The target was dihydrofolate reductase from Ruminococcus: MNLIAAVDGAWHIGLGSRTAYYLPQDLHHFRRLTYGGVVVMGRKTFETLPHPLEGRVNLVLSRCMQPRPDIVLCRELSLLPGMLRSMENRPVWAIGGAEIYRLLLPYCTCAHMTYTERIYPADCTFPTPLPALGWMLESEEPVPDTNGEFQFRVYRNPAPKTLA

The starting binder was a nanobody, numbered here sequentially along its chain: ELQLVESGGGLVQAGGSLTVSCAASGRPLSLYNNGWSRQAPGKERELVAVITVLDTLKYADTVKGRFTISRDNAKNTLYLQMNSLKPEDTAMYYCAGQTAGPKVKAYWGQGTQVTVSG

Backbone model:
Amino acid sequence: MNLIAAVDGAWHIGLGSRTAYYLPQDLHHFRRLTYGGVVVMGRKTFETLPHPLEGRVNLVLSRCMQPRPDIVLCRELSLLPGMLRSMENRPVWAIGGAEIYRLLLPYCTCAHMTYTERIYPADCTFPTPLPALGWMLESEEPVPDTNGEFQFRVYRNPAPKTLA
Amino acid sequence: ELQLVESGGGLVQAGGSLTVSCAASGRPLSLYNNGWSRQAPGKERELVAVITVLDTLKYADTVKGRFTISRDNAKNTLYLQMNSLKPEDTAMYYCAGQTAGPKVKAYWGQGTQVTVSG
Repeated sequence: MNLIAAVDGAWHIGLGSRTAYYLPQDLHHFRRLTYGGVVVMGRKTFETLPHPLEGRVNLVLSRCMQPRPDIVLCRELSLLPGMLRSMENRPVWAIGGAEIYRLLLPYCTCAHMTYTERIYPADCTFPTPLPALGWMLESEEPVPDTNGEFQFRVYRNPAPKTLA
Repeated sequence: ELQLVESGGGLVQAGGSLTVSCAASGRPLSLYNNGWSRQAPGKERELVAVITVLDTLKYADTVKGRFTISRDNAKNTLYLQMNSLKPEDTAMYYCAGQTAGPKVKAYWGQGTQVTVSG
């Protein structure tokens, strides 16, 4: 499965219910990569959305959330493999928050990280900086119209586990 | 600036062994996390082996027990010893160095081809 996130120079991902920074080009990048796939998120992340993400299967991991016809509700991580197998080999994206990243990171082969060296006010951090886990930066490219202050990065996991 | 050149690729029979090498220049390899990736035509790139600045070793399950990564700091060279080779190990093999600090920068070589025939 894949992971997608936006982090700053201290690996911050959010402040309150907001992302650590606002970057319109990242919203387009996120849609482009995840469209047609399965997006896996926690309840708090889902509650920040005005509506489920269009053109994607919205899978929410929550023990206590009420069922809704417009999402796939997964009550326990142990059920996730069976649910994903039924989804016709669609690309799977872990989209947050921090707890979902922490739970799914060992099973991700690839992480798409929007990155900046700047450090923003935050109360939420990515679980562990990927280099500390031995992940390798495979590629990076500048985000258009940001004067090189932001990068689209791809990290590769050296030892992905099988989700079973 | 770290520069990396792979060599030692070639044709080998299934069950055989091969060592690929990565000569580094410009900076010492020991300052970096080092790794080997591979990519076969039409396949996604796979990170198969890593040696960190602290000499921690990590291997993909697809190569564990068959491949060994090593680093010779005196020669500034990274190695991948590949044993019990299979046709599915056929790929272009790329060497990497990555800074270990908070500012991540990665360097990749141009690759060396390994072909395993049945």

All structures and binding effects were computed rather than measured, and they may be mistaken.

The first mutant changed Ala106 to Pro in the binder's CDR3, where the alanine lay against the target's Leu137. Predicted recognition of the target was better, and this became the incumbent. Proline kept the Leu137 contact, while binder Gln98 gained packing on that leucine and the Pro102 backbone found a hydrogen bond to target Trp11. The binder's Glu44, Arg45 and Ala60 lost contacts, so the benefit may have come from a stiffer loop seating itself differently.

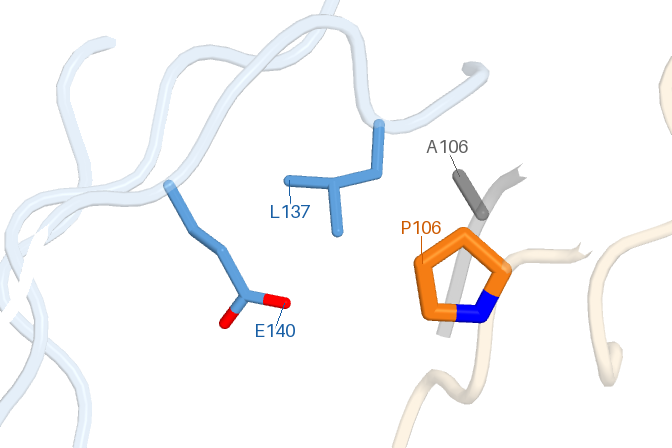
Ala106 to Pro beside target Leu137 and Glu140, with the old side chain in gray, the new one in orange and target residues in blue. The close-ups each come from a single predicted structure, whose polar contacts are dashed; only those that persist from model to model count as bonds in the text.

In CDR2, Lys58 to Asn replaced a side chain that hydrogen-bonded to the backbone of target Leu133 and rested on Pro158 and Ala159. The mutant's computed affinity seemed far lower than the incumbent's. No reliable pose emerged, but asparagine is short and polar, and was probably a poor substitute for lysine's long aliphatic stem against proline and alanine.

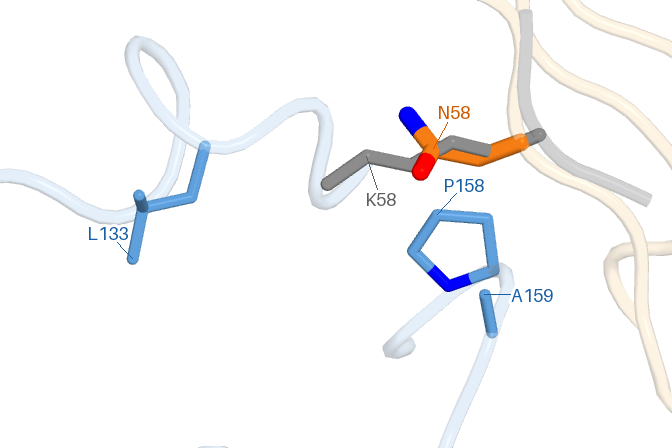
Lys58 to Asn, with target Leu133, Pro158 and Ala159.

Pro102 to Tyr altered the CDR3 residue whose backbone bonded to target Trp11. Following this change, the target was predicted to be bound far worse than by the incumbent. The binder could not be placed with confidence, leaving no contacts to explain the loss.

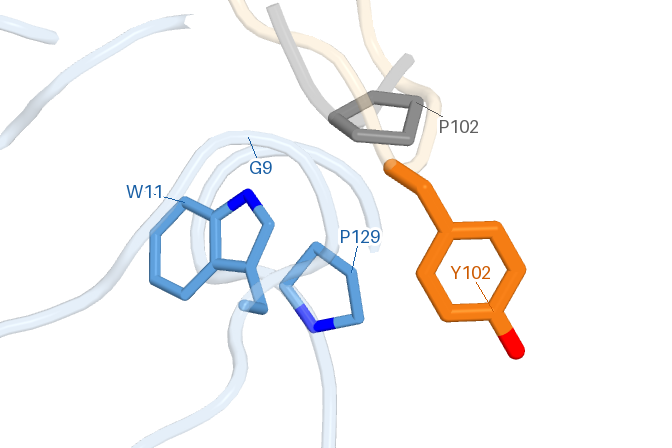
Pro102 to Tyr, near target Gly9, Trp11 and Pro129.

Gln98 to Asn shortened a CDR3 side chain that touched target Met136 and Leu137 and hydrogen-bonded to the Leu137 backbone. The prediction: a worse binder. Asparagine kept those interactions, and the binder's Glu44, Arg45 and Ala60 even recovered theirs, so the contacts did not account for the result.

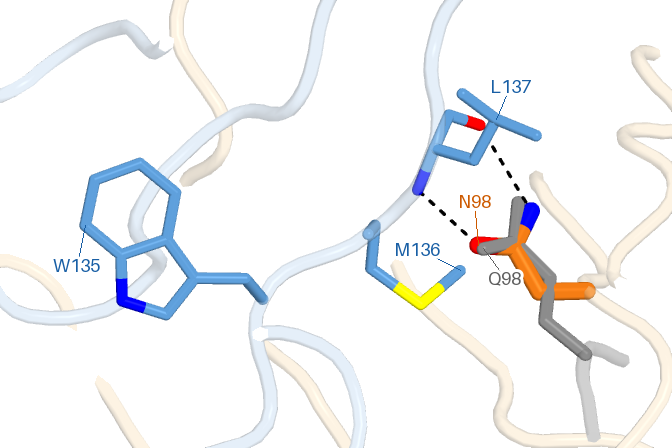
Gln98 to Asn, alongside target Trp135, Met136 and Leu137.

The next mutant paired Thr99 to Ile with Lys103 to Ile in CDR3. The threonine only grazed target Pro131, and the lysine lay against target Glu117. The modelled effect was a large reduction in target engagement, with no dependable pose. Removing a positive charge beside a glutamate was a plausible cost, though neither change was tested separately.

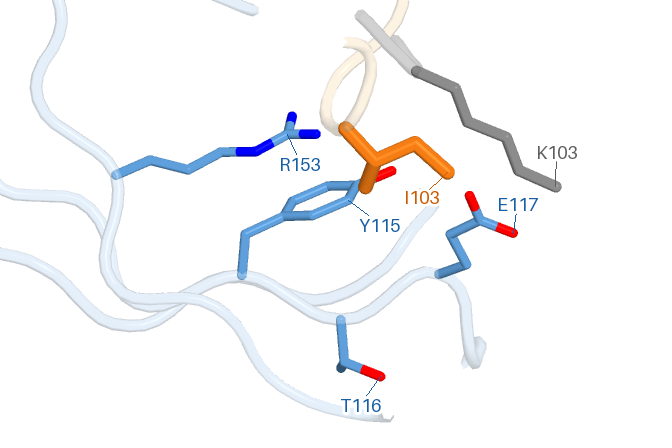
Lys103 to Ile, laid onto the earlier design's pose, with target Tyr115, Thr116, Glu117 and Arg153.

Lys58 to Leu was then combined with Pro102 to Tyr. The lysine contacted target Leu133, Pro158 and Ala159, and the proline's backbone bonded to target Trp11. With both installed, the mutant was predicted to be a superior binder, and it took over as incumbent. Leu58 gave up the Leu133 hydrogen bond but stayed on Pro158 and Ala159, a nonpolar surface suited to it. Tyr102 kept the backbone bond and added packing on target Trp11 and Pro129, and binder Ala60 regained its backbone bond to Pro158. Since the tyrosine alone had fared badly, Leu58 probably made the difference, by itself or through the pairing.

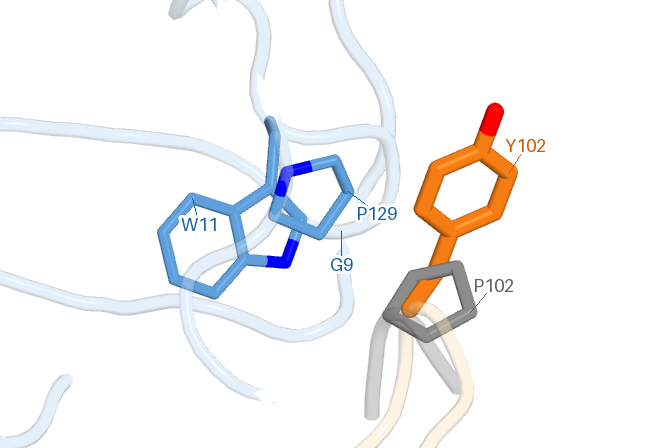
Pro102 to Tyr in the double mutant, with target Gly9, Trp11 and Pro129.

Gln98 to Asn was tried on this new background, where the glutamine still touched target Met136 and Leu137 and bonded to the latter's backbone. In this mutant, predicted recognition was far poorer. No trustworthy complex was obtained, so the structural cause remained open.

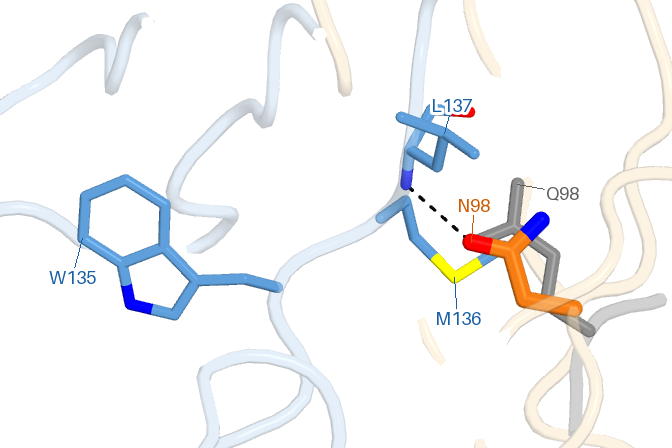
Gln98 to Asn in the Leu58 and Tyr102 background, with target Trp135, Met136 and Leu137.

Tyr102 to Leu came together with Pro106 to Ala, a return to the starting residue. The tyrosine lay on target Trp11 and Pro129, and the proline on target Leu137. Modelled affinity appeared higher than the incumbent's, and both changes were carried forward. Leu102 held the Trp11 hydrogen bond and the Pro129 contact, and Ala106 still met Leu137. Binder Glu44 recovered a salt bridge to target Arg156, binder Ala96 reached target Met136, and Gln98 traded its Leu137 packing for a bond to the backbone of target Trp135. The loop may have settled differently, but neither change could be credited alone.

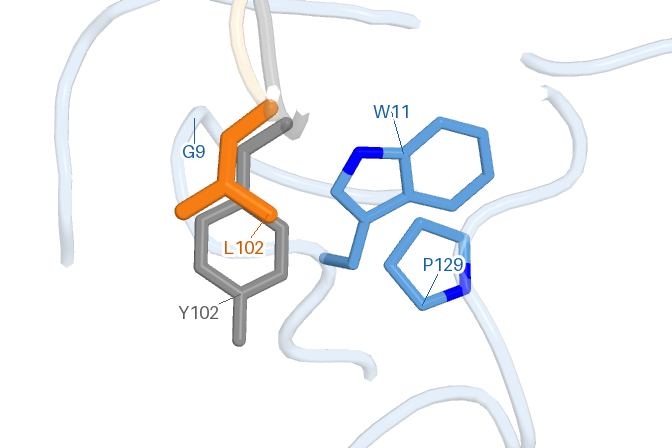
Tyr102 to Leu, beside target Gly9, Trp11 and Pro129.

Gln98 to Asn was now made in a loop where the glutamine bonded to the backbones of target Trp135 and Leu137 and leaned on Met136. After the change, the target was expected to be bound better, and the mutant became the incumbent. Asn98 retained the Met136 contact and the Leu137 bond but not the Trp135 bond. Binder Ala96 also left Met136, and Trp108 lost its own bond to Leu137, so the contacts offered no explanation for the gain. The same change had twice been unfavorable, which suggested that the preferred length here depended on the binder's residues at 102 and 106.

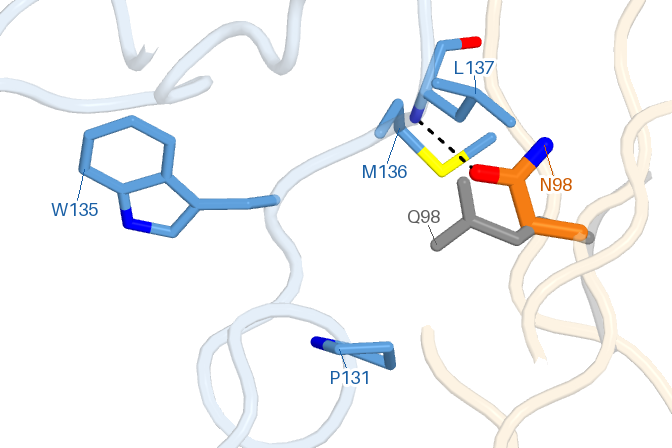
Gln98 to Asn in the Leu102 and Ala106 background, with target Pro131, Trp135, Met136 and Leu137.

In CDR1, Asn33 to Asp replaced an amide that hydrogen-bonded to the backbone of target Pro131. The computed verdict: a far worse binder, without a credible pose. A proline backbone offers only its carbonyl for hydrogen bonding, so aspartate likely removed the needed donor and set a negative charge against that oxygen.

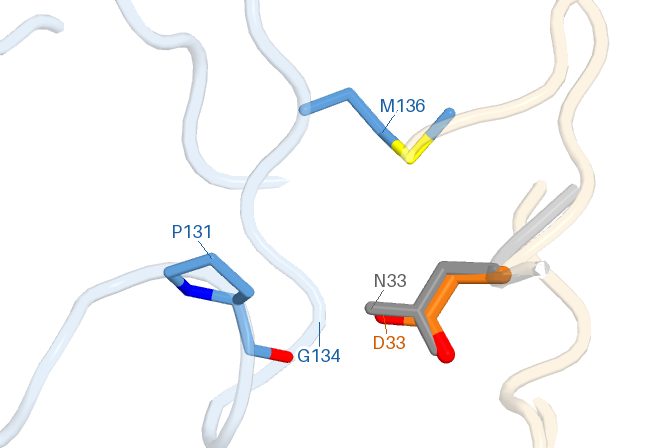
Asn33 to Asp, laid onto the earlier design's pose, with target Pro131, Gly134 and Met136.

Asn98 to Gln was coupled with Ala106 to Gln. Both old residues contacted target Leu137, and the asparagine also touched Met136. The predicted effect on engagement was a steep fall from the incumbent. Yet Gln98 added contact with target Pro131 and a bond to the Trp135 backbone, and Gln106 bonded to the Leu137 backbone. Glutamine at 98 had already ranked below asparagine in this setting, and burying a larger polar group at 106 may have cost more than its hydrogen bond repaid.

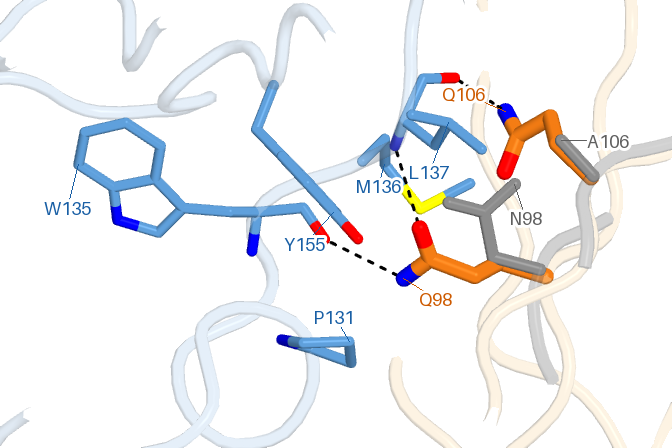
Asn98 to Gln and Ala106 to Gln, with target Pro131, Trp135, Met136, Leu137 and Tyr155.

Asn98 to Tyr put an aromatic ring where the amide sat on target Met136 and bonded to the Leu137 backbone. With tyrosine installed, the binder was predicted to be much inferior, and its placement was uncertain. The ring was presumably too large for a site so close to the target's main chain.

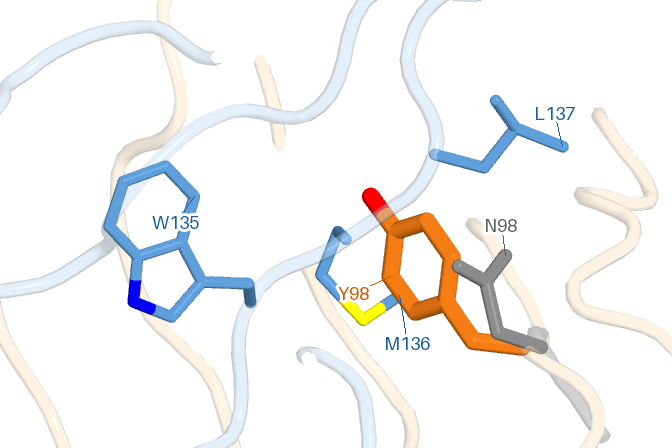
Asn98 to Tyr, laid onto the earlier design's pose, with target Trp135, Met136 and Leu137.

Gly35 to Ile added a branched side chain at a CDR1 position that just brushed target Met136. Computed recognition was far poorer, and no convincing pose was found. The space left by glycine may have been where the methionine fitted, although a disturbance of the nanobody's own fold was also possible.

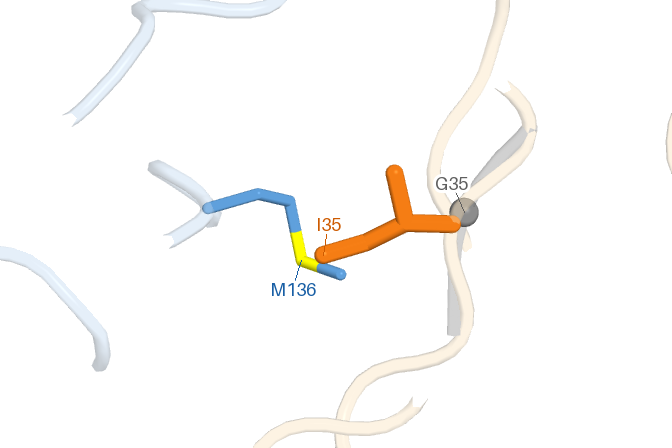
Gly35 to Ile, laid onto the earlier design's pose, with target Met136.

Val50 to Tyr changed a CDR2 residue nestled among target Gly134, Met136 and Pro158. Predicted affinity looked far lower than the incumbent's. The complex could not be modelled reliably, but valine probably filled the available room, so that a tyrosine would have held the surfaces apart.

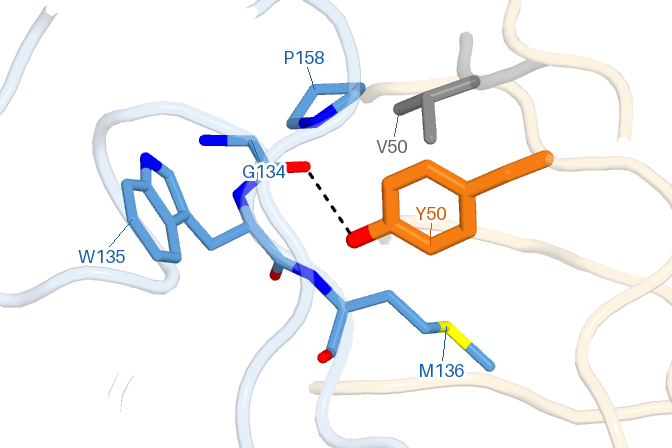
Val50 to Tyr, with target Gly134, Trp135, Met136 and Pro158.

Tyr59 to Asp in CDR2 was joined by Ala100 to Asp in CDR3. The tyrosine skimmed target Pro158 and Ala159, and the alanine skimmed target Pro131. Following these changes, the target was expected to be bound less well than by the incumbent. Both aspartates stayed in equally marginal contact. Charges near nonpolar residues may have paid a desolvation cost without gaining a partner, though the two effects could not be separated.

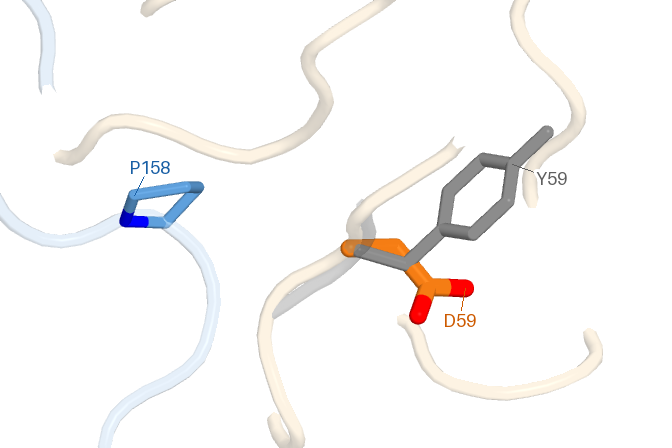
Tyr59 to Asp, near target Pro158.

Ala106 to Lys lengthened the small CDR3 side chain resting on target Leu137. The prediction: a much worse binder. Lysine kept that contact, reached target Glu138 and hydrogen-bonded to its backbone, but formed no salt bridge. These contacts did not explain the drop, though a long polar chain may have been costly to accommodate, as suspected for glutamine.

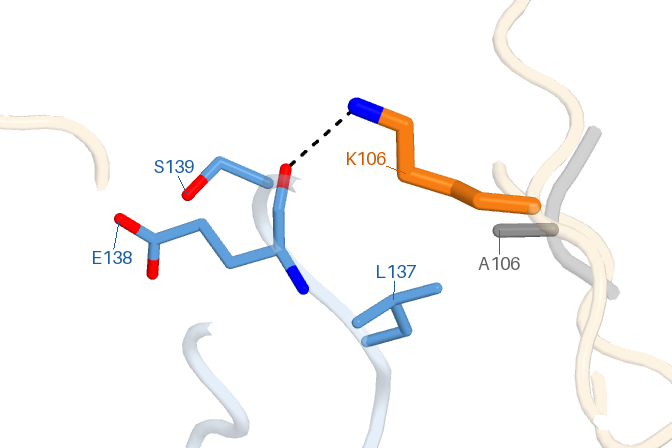
Ala106 to Lys, with target Leu137, Glu138 and Ser139.

Leu102 to Ile was made with Val104 to Tyr in CDR3. In the incumbent, the leucine touched target Trp11 and Pro129 and bonded through its backbone to Trp11, while the valine sat among target Pro131, Leu137 and Tyr155. The modelled effect was greatly reduced engagement. Ile102 lost the leucine's contacts and merely grazed target Tyr115. Tyr104 kept Pro131 and a backbone bond to target Arg153, but lost Leu137 and Tyr155. Either the bulky ring or isoleucine's branching near the backbone could have displaced the loop.

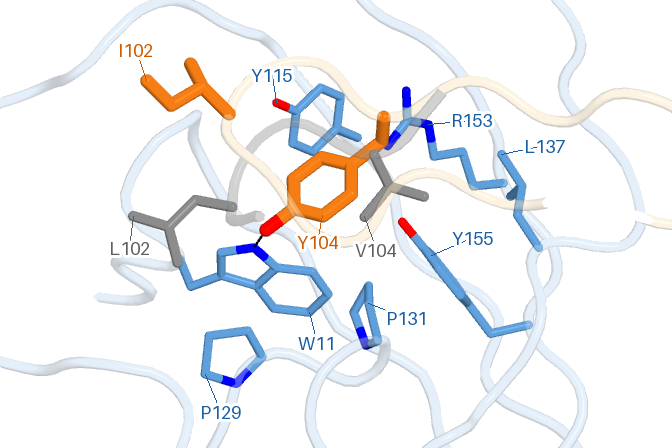
Val104 to Tyr and Leu102 to Ile, with target Trp11, Tyr115, Pro129, Pro131, Leu137, Arg153 and Tyr155.

The best design overall was the ninth mutant, whose net changes were Lys58 to Leu, Gln98 to Asn and Pro102 to Leu. It was predicted to bind far better than the start, with a confidently modelled interface. Its sequence was: ELQLVESGGGLVQAGGSLTVSCAASGRPLSLYNNGWSRQAPGKERELVAVITVLDTLLYADTVKGRFTISRDNAKNTLYLQMNSLKPEDTAMYYCAGNTAGLKVKAYWGQGTQVTVSG

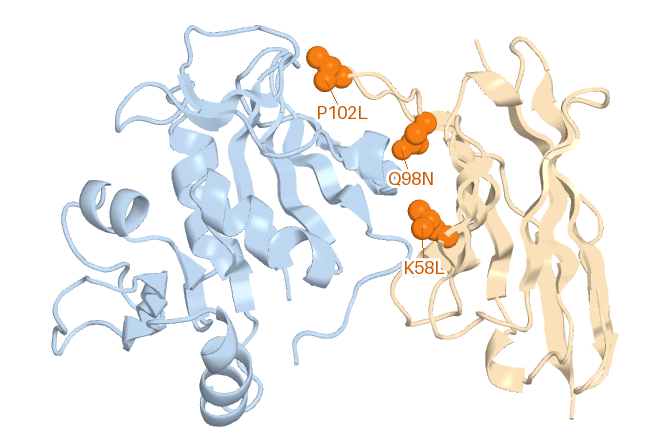
The whole final complex, with the target in pale blue, the binder in pale orange and the side chains that differ from the start as orange spheres.

The predictions favored a binder that covered the target's Pro129 to Glu138 stretch and its Pro158 loop with modestly sized, mostly nonpolar side chains. The binder's Leu47, Val50 and Leu58 gathered around target Pro158, with Ala60 bonding to its backbone. In CDR3, the preference was for leucine at 102 against target Trp11 and Pro129, valine at 104 against Pro131, Leu137 and Tyr155, and a compact residue at 106 against Leu137, with framework Trp108 lying on target Glu138. Neutral amides at binder positions 33 and 98 supplied hydrogen bonds to the target's backbone, and the choice of asparagine or glutamine at 98 depended on the surrounding loop.

The predictions disfavored bulk at binder positions 35, 50 and 98, asparagine at 58, aspartate at 33 and long polar side chains at 106. Acids at 59 and 100, isoleucines at 99, 102 and 103, and tyrosine at 104 were suspect too, though tested only in pairs. On this surface, a close fit appeared to count for more than added hydrogen bonds.